Biochemist: The target here is 6-phosphogluconolactonase from a Deltaproteobacteria bacterium, possibly one domain of a longer protein. This enzyme hydrolyses 6-phosphogluconolactone in the pentose phosphate pathway. Its sequence is: MKPKILEFADLDELAREGSKLFAEAGLKAISARGEFVLALAGGKTPRPLYEMIARKSTLPKKQIYLIPGDERCLPLGDNARNQTLLEQSLSTVGNLLSVPAGLDPKLVSLAWESELSIFFEKRPRKNGLPVLDLAILGMGEDGHTASLFPGMLYSEESKAMTHAVENIGVPRVPRVTLSMEFLRNAKERWLVISGEKKIGLIEKILSGDRLANELPAAKVRPTAILLANE
The binder is a 75-residue minibinder, and the starting design reads: MIKAIDDNEYIVILKAESGDYEFRIKNPDNLDNQVEILEELKDKLSEEEIEELVEKFAELKRIYRRRIKEIEEEQ

Modelled complex:
């Protein structure tokens, strides 16, 4: 599968054009089935996009559900939690489905899986997993997305929605993540990328480089890649 | 006969002779602290018991959120 490639001069242009694409995706989902359910990365690269979405959105908040794509296992309210960014930027846009706070990633993942199972009980499924309308994802310089890191093993047959992640990444902190299989099941999957190193890695993936195509950001099979030349 | 097998600042866990569990949450705010509660209990309960408690917390949070929404709509 080949993603649609959208290149922008800077993050401000990405935010303006990406917010229009967000509105189109949201209207399509709400018109078709009354809800817009999406996963979202944290981090500074997507922040201008989220802020523009909040400034421009005319979609009905009550029909929009926001799920963190991953989370650091830190106390509730910690500024390093992705939830904090999403609350600050998108609280007027949709309803955030919080990741349980806690320090033990296995217990956090178990609790999060249970809460998501209840939320998705009456919502569409495909291949045994819920179907997100959109996943807005980032990519690290190492090719990770969400908290799915290079070298992690996953099963395409797994029906788990969440995983605990321990002592991987920089900095090494406990994390929980939506699974590769769940993210891959989304109707639309956007990578939001900026910076010369990350753009170079995307070019390797698109060229068919074997090692680059084993990276999580390639394995998630994005449907669109939004690139800012900063 | 129901016997308390744990009683802390967050929750009382009761176990009947039949093996059934009953959970009494002492404060609704403890629903936001569920992982902290689980961390205190993980060495006292089996994995199966932890999973059962997790499911109970998720169901209680669903019930609580529905009741809060009903109250807000009555205003």
């Amino acid at each position: 599968m080949k993603p649609k490639i959208l290149e922008f001069a800077d993050l401000d242009e990405l935010a303006r054009e990406g917010s229009k694409l967000f509105a189109e995706a949201g209207l399509k989902a709400i018109s078709a089935r009354g809800e817009f359910v999406l996963a979202l990365a944290g981090g500074k690269t997507p922040r201008p996009l989220y802020e523009m979405i909040a400034r421009k959105s005319t979609l009905p908040k009550k029909q929009i559900y926001l799920i963190p794509g991953d989370e650091r296992c830190l106390p509730l309210g910690d500024n390093a939690r992705n939830q904090t960014l999403l609350e600050q930027s998108l609280s007027t846009v949709g309803n955030l489905l919080s990741v349980p706070a806690g320090l033990d990633p296995k217990l956090v993942s178990l609790a999060w899986e249970s809460e998501l199972s209840i939320f998705f009980e009456k919502r569409p499924r495909k291949n045994g997993l819920p179907v997100l309308d959109l996943a807005i994802l980032g990519m690290g310089e190492d090719g990770h997305t969400a908290s799915l890191f290079p070298g992690m093993l996953y099963s395409e047959e797994s029906k788990a929605m969440t995983h605990a992640v321990e002592n991987i990444g920089v900095p090494r902190v406990p994390r929980v993540t939506l699974s590769m299989e769940f993210l891959r099941n989304a109707k639309e999957r956007w990578l939001v990328i900026s910076g010369e190193k990350k753009i170079g890695l995307i070019e390797k993936i698109l060229s068919g480089d074997r090692l680059a195509n084993e990276l999580p950001a390639a394995k998630v099979r994005p449907t669109a890649i939004l690139l800012a030349n900063e | 006969m129901i016997k308390a097998i744990d009683d802390n600042e967050y929750i009382v866990i009761l176990k009947a002779e039949s093996g059934d569990y009953e959970f009494r949450i002492k404060n609704p705010d403890n629903l936001d602290n569920q992982v902290e509660i689980l961390e205190e209990l993980k060495d006292k309960l089996s994995e199966e018991e932890i999973e059962e408690l997790v499911e109970k917390f998720a169901e209680l949070k669903r019930i609580y959120r529905r009741r809060i929404k009903e109250i807000e709509e009555e205003q």
Where does the binder sit, and what does that part of the target look like?

Structural biologist: Two binder helices lie against a loop, roughly V99 to D104 of the target, and the helix that follows it, from L107 onward. The site is mixed. The target offers greasy side chains such as L107 and L110, acidic ones at D104 and E115, and exposed loop backbone. In the starting design, binder helix 1 covers the loop and L107 with V35, L38, E39 and K42, while Q34 hydrogen-bonds to E115. Binder helix 2 runs along the target helix with E51, V54, A58, K61 and R62. Bear in mind that both the structures and the effects on binding I describe are computed by a prediction model; none has been measured at the bench.

Biochemist: Then let's begin away from the contact surface. E17 is in a binder loop. Any predicted binding penalty from E17S?

Structural biologist: Yes, a penalty. E17 has no steady contact with the target in the starting design, so no lost interaction accounts for it. With serine there, the model no longer places the binder confidently. The substitution swaps a charged side chain for a small neutral one, but the contacts don't show why that matters. The starting design remains the best design so far.

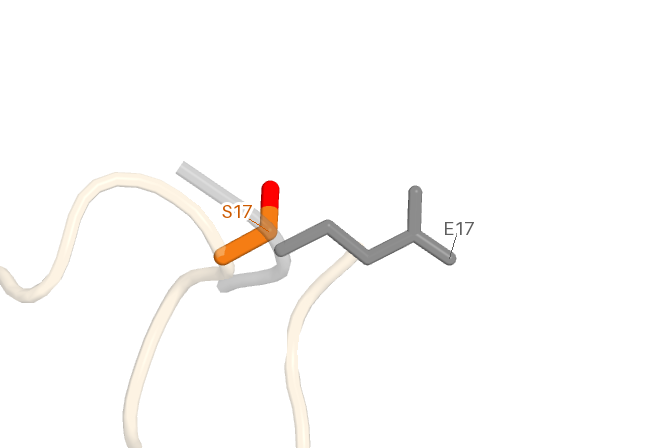
Close-up of E17S laid onto the earlier design's pose, with the old side chain gray and the new one orange; no target residue, which would be blue, is close enough to be drawn. In every panel, a dashed line is a polar contact in that particular model; a bond that most other predictions lack is treated as absent in the text.

Biochemist: Next is a pair on binder helix 2, I50L/K61R. For binding to the target, is this variant predicted to be an upgrade or a downgrade?

Structural biologist: A downgrade. In the starting design I50 only grazes the target's L107 and L110, while K61 lies against E115 and forms a salt bridge with it. Both substitutions are conservative: leucine is as greasy as isoleucine, and arginine keeps lysine's positive charge. Even so, the pair has no reliable predicted pose. Since the two changes came together, neither can be blamed, and the starting design stands.

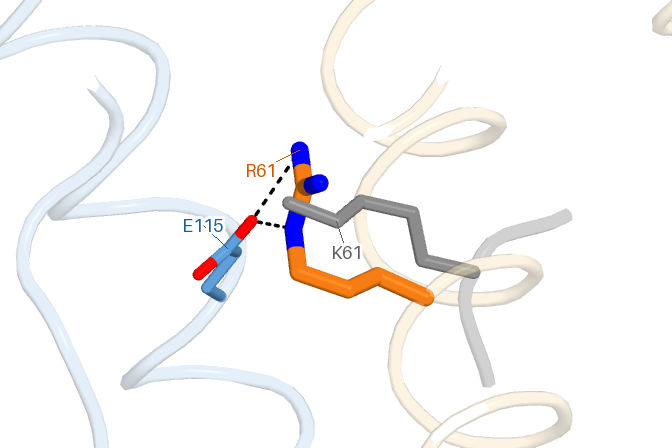
Close-up of K61R from the I50L/K61R variant, with target residue E115.

Biochemist: L38 is on binder helix 1. Does the L38H variant retain less predicted affinity for the target than the best design so far?

Structural biologist: Yes, it retains less. L38 rests on the target's L107, one greasy side chain against another. Histidine is more polar, so it is probably a poorer match for that leucine. The model gives no trustworthy placement for the variant, and we keep L38.

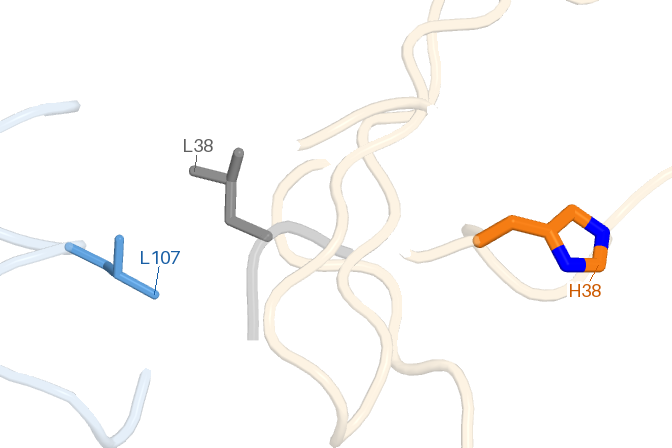
Close-up of L38H laid onto the earlier design's pose, with target residue L107.

Biochemist: One position along is E39. If E39L went into the binder, would the predicted complex be more or less stable?

Structural biologist: Less stable. E39 does two jobs in the starting design: its side chain hydrogen-bonds to the backbone of the target's D104, and it also lies against D104 and L107. Leucine could still touch L107, but it can't make a hydrogen bond through its side chain, which is a likely reason for the loss. The binding pose becomes uncertain, so E39 stays.

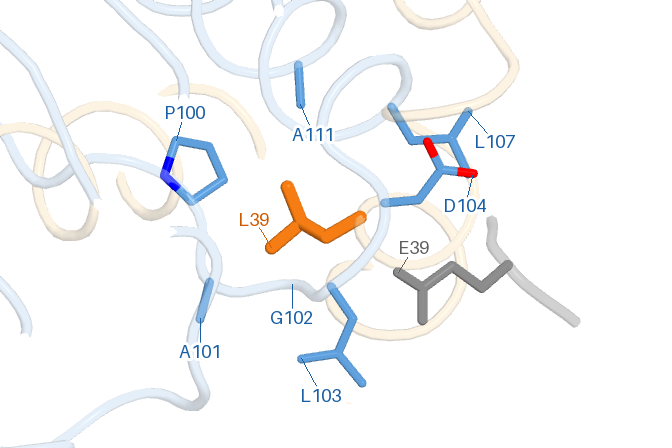
Close-up of E39L laid onto the earlier design's pose, with target residues P100, A101, G102, L103, D104, L107 and A111.

Biochemist: Back to position 61, this time alone. Which direction does the predicted affinity for the target move with K61H?

Structural biologist: Downward. K61 pairs its positive charge with the target's E115. Histidine is mostly uncharged at neutral pH, so that salt bridge is probably weakened or lost. The model can't settle on a pose for this variant either, and the starting design is still the one to beat.

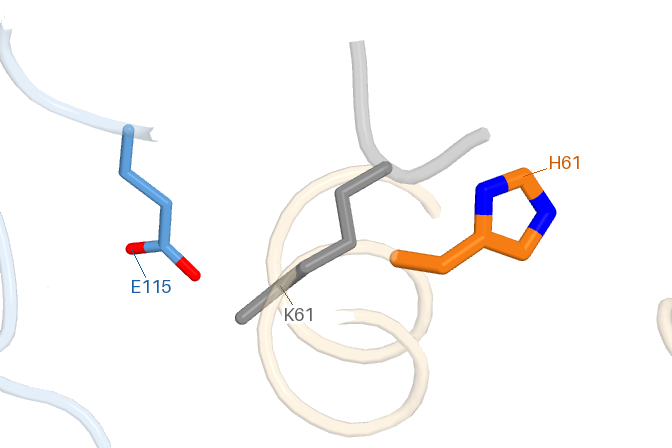
Close-up of K61H laid onto the earlier design's pose, with target residue E115.

Biochemist: D20 is on a binder strand, away from the target. Does D20T compromise predicted binding relative to the best design so far?

Structural biologist: No, it's an improvement, and a large one. Neither D20 nor T20 steadily touches the target, so the benefit isn't a new contact at position 20. What changes is the rest of the interface. K42 now also reaches L107, A58 moves from S114 to I118, and R62 gains a salt bridge with E121. In exchange, Q34 loses its hydrogen bond to E115. The contacts don't say how a strand residue brings this about. Losing a negative charge isn't a sufficient answer, because E17S did that too and fared worse. D20T is carried forward.

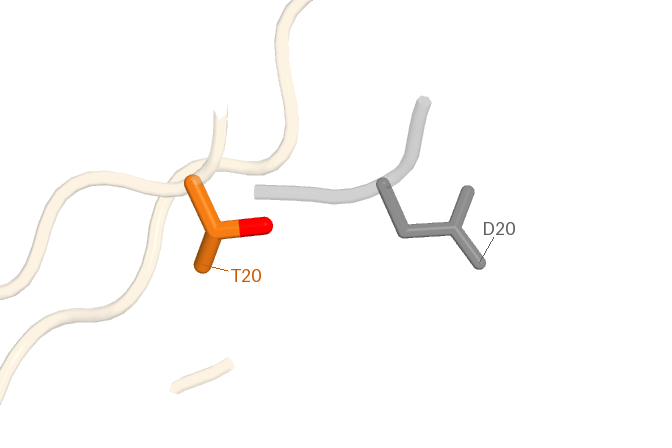
Close-up of D20T, with the old binder laid onto the new pose; no target residue is close enough to be drawn.

Biochemist: With T20 in place, consider E39D/R65Y. Any predicted binding penalty from that pair?

Structural biologist: Yes, a heavy one. In the best design so far, E39 hydrogen-bonds to the backbone of both L103 and D104 on the target and touches D104 and L107. R65, on binder helix 2, makes only marginal contact with I118. Aspartate keeps the negative charge but is shorter, so it may not reach as well. Tyrosine, meanwhile, removes a positive charge. The two effects can't be separated, and the pair has no dependable pose. The D20T design stays in front.

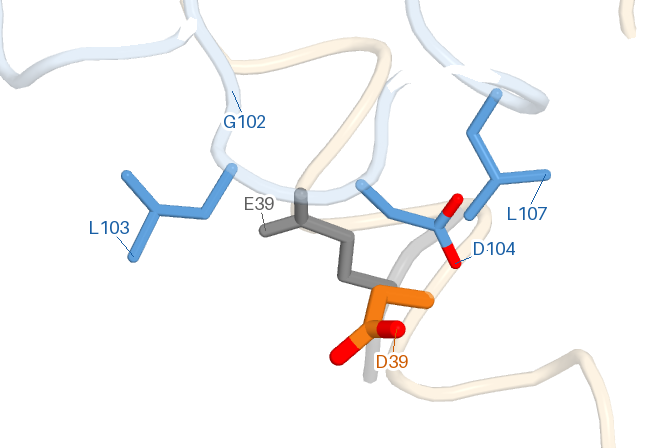
Close-up of E39D from the E39D/R65Y variant, with target residues G102, L103, D104 and L107.

Biochemist: V54 is in the middle of binder helix 2. Is V54A predicted to be an upgrade or a downgrade?

Structural biologist: A downgrade, and a big one. V54 sits against the target's L110. Alanine is still nonpolar but smaller, so it probably fills less of the space beside that leucine. This is a single substitution, so the predicted loss belongs to position 54 alone. The model is unsure how the variant would dock, and V54 is kept.

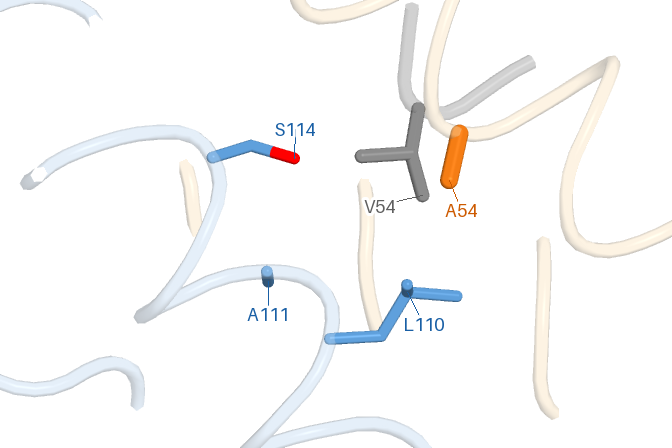
Close-up of V54A, with target residues L110, A111 and S114.

Biochemist: K42 touches both an acid and a leucine. Does K42L retain less predicted affinity than the best design so far?

Structural biologist: Yes, far less. K42 makes a salt bridge with the target's D104 while lying along L107. Leucine might keep the greasy half of that arrangement, but it has no charge to offer D104, which is the likely problem. No pose is predicted with any assurance, so the lysine remains.

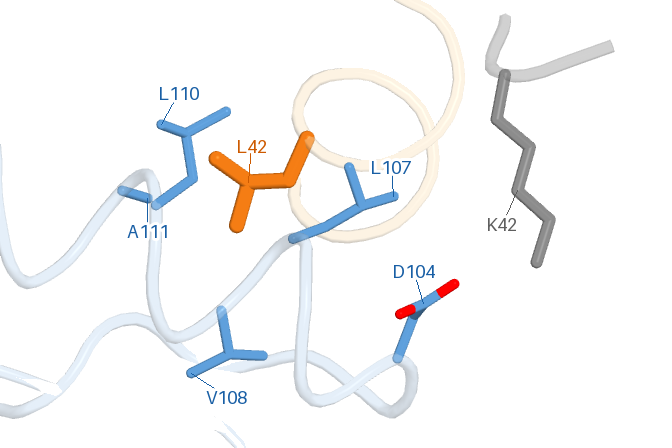
Close-up of K42L laid onto the earlier design's pose, with target residues D104, L107, V108, L110 and A111.

Biochemist: Now for two leucines at once, D32L/A58L, one on each helix. Would the predicted complex be more or less stable?

Structural biologist: Much less stable. At this stage D32 has only a fleeting contact with the target's A101, and A58 sits against I118. Leucine is greasy and could in principle suit I118, but it is much bulkier than alanine and may not fit there. D32L also removes a polar, charged side chain beside the loop. Nothing isolates either change, and the variant's pose isn't reliable. The D20T design holds its place.

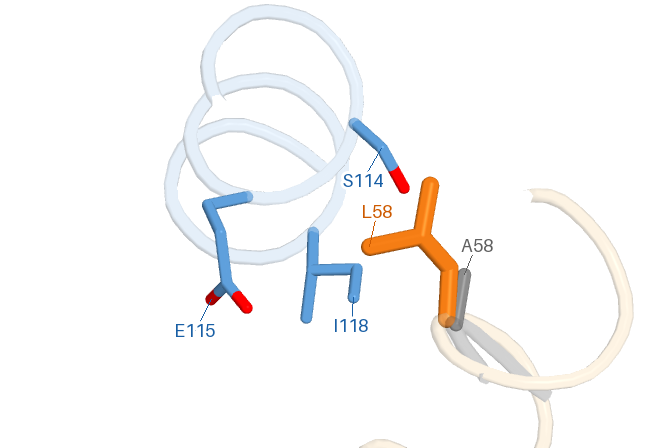
Close-up of A58L from the D32L/A58L variant, laid onto the earlier design's pose, with target residues S114, E115 and I118.

Biochemist: E22K/N33G pairs a strand substitution with one at binder helix 1. Which direction does the predicted affinity move?

Structural biologist: Upward. Neither position steadily touches the target before or after, so again the effect is indirect. Nearby, L31 now meets P100, and D32 hydrogen-bonds to the backbone of A101 as well as resting against it. V35 gives up its contacts with A101, G102 and L107. So the start of binder helix 1 appears to engage the target loop differently. Glycine at 33 lies right beside D32 and might be involved, but with two changes made together that is only a guess. Both are carried forward.

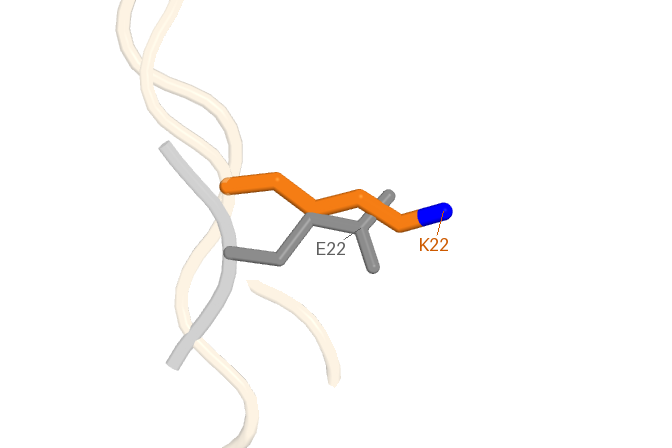
Close-up of E22K from the E22K/N33G variant; no target residue is close enough to be drawn.

Biochemist: Arginine at 61 has been seen only alongside I50L. Does K61R by itself compromise predicted binding?

Structural biologist: No, it's an improvement. K61 has a salt bridge with E115 and a contact with I118. R61 keeps both and adds a hydrogen bond to S114, which plausibly explains the gain. Elsewhere, E39 also comes to rest against G102. The earlier pair doesn't contradict this: it included I50L and was built on a different design, so we can't tell which of those made the difference. R61 joins the best design so far.

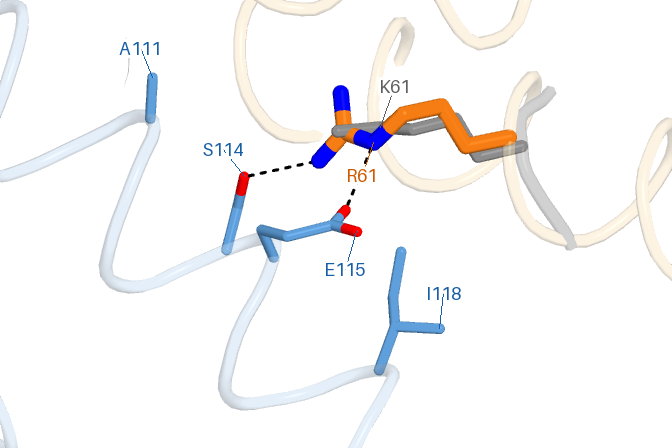
Close-up of K61R, with target residues A111, S114, E115 and I118.

Biochemist: D32 now hydrogen-bonds to the loop. Any predicted penalty from D32N?

Structural biologist: None; it's a bonus. N32 has the same contacts as D32: a side-chain hydrogen bond to the backbone of A101, and contact with that residue. The contact list therefore doesn't explain the gain. One possibility is charge, since asparagine is neutral and this target site already carries acidic residues such as D104. N32 is carried forward.

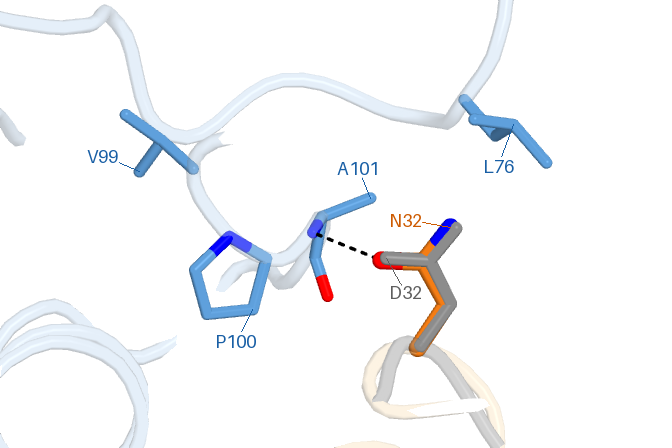
Close-up of D32N, with target residues L76, V99, P100 and A101.

Biochemist: Position 38 again, now with an acid. Is L38D predicted to be an upgrade or a downgrade?

Structural biologist: A downgrade, by a wide margin. L38 is still resting on the target's L107, and aspartate would set a negative charge against that greasy side chain, a probable mismatch. The predicted docking is no longer dependable. Histidine also did worse here, though in an earlier design, so leucine keeps the position.

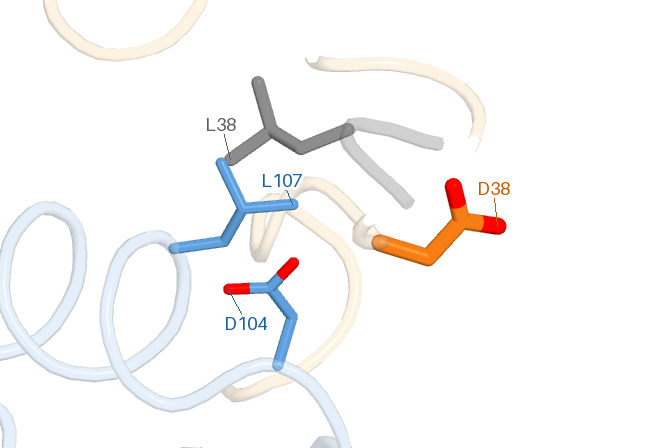
Close-up of L38D laid onto the earlier design's pose, with target residues D104 and L107.

Biochemist: And two aromatics, E39Y/I50Y? Does that variant retain less predicted affinity than the best design so far?

Structural biologist: Yes, much less. E39 touches G102, D104 and L107 and hydrogen-bonds to the backbone of L103 and D104, while I50 rests on L107. Tyrosine is bulky and uncharged, so it is a poor stand-in for glutamate and a larger object than isoleucine. Either change could be responsible, or both. The model finds no convincing pose, and the previous best is unchanged.

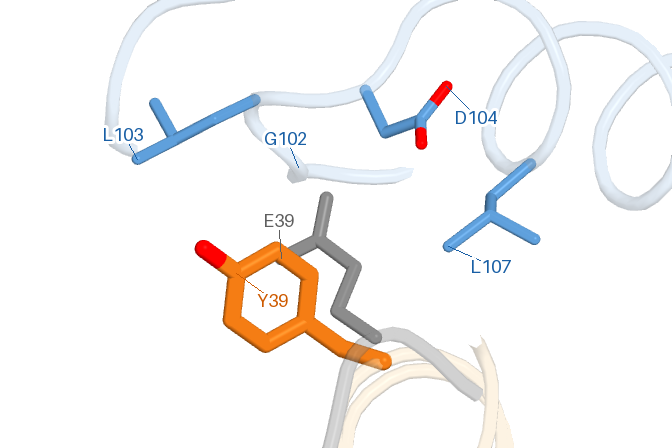
Close-up of E39Y from the E39Y/I50Y variant, with target residues G102, L103, D104 and L107.

Biochemist: So which design comes out on top overall?

Structural biologist: The one carrying D20T, E22K/N33G, K61R and D32N. It is predicted to bind far better than the starting design, with a confidently modelled interface, though whether it really binds is unknown. The sequence is: MIKAIDDNEYIVILKAESGTYKFRIKNPDNLNGQVEILEELKDKLSEEEIEELVEKFAELRRIYRRRIKEIEEEQ

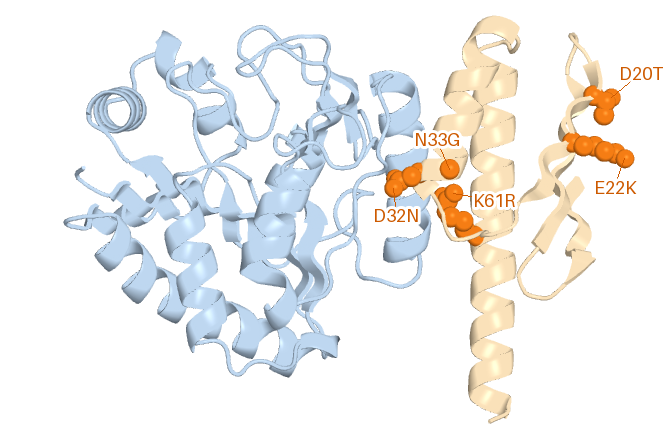
The whole final complex, with the target pale blue, the binder pale orange, and the side chains that differ from the start shown as orange spheres.

Biochemist: What does this target want from a binder, then?

Structural biologist: The predictions favor matching each part of the site in kind. On binder helix 1, position 38 calls for a greasy side chain against the target's L107; leucine outdid both histidine and aspartate. Position 39 favors glutamate, which reaches the loop backbone at L103 and D104. Leucine alone did worse there, while aspartate and tyrosine were tried only in losing pairs. Position 42 wants a positive charge for D104, and lysine also covers L107. Position 32 favors a polar side chain that can hydrogen-bond to A101's backbone, with asparagine ahead of aspartate.

Biochemist: And binder helix 2?

Structural biologist: Position 54 favors valine over the smaller alanine against L110. Position 61 needs a positive charge facing E115, with arginine ahead of lysine in the later design and histidine a poor choice. In the final model, R62 and R65 also form salt bridges, with E121 and E115, so their charges look worth keeping, although R65 was changed only as part of a pair. Isoleucine at 50 and alanine at 58 are sensible to leave alone, but neither was tested by itself.

Biochemist: What should a designer avoid?

Structural biologist: The predictions speak against putting polar or charged groups on L107 at position 38, and against trading away the charges that face D104 and E115. They also warn against ignoring residues that never touch the target. E17S hurt, D20T helped greatly, and the contacts explain neither, so such positions are worth testing one at a time.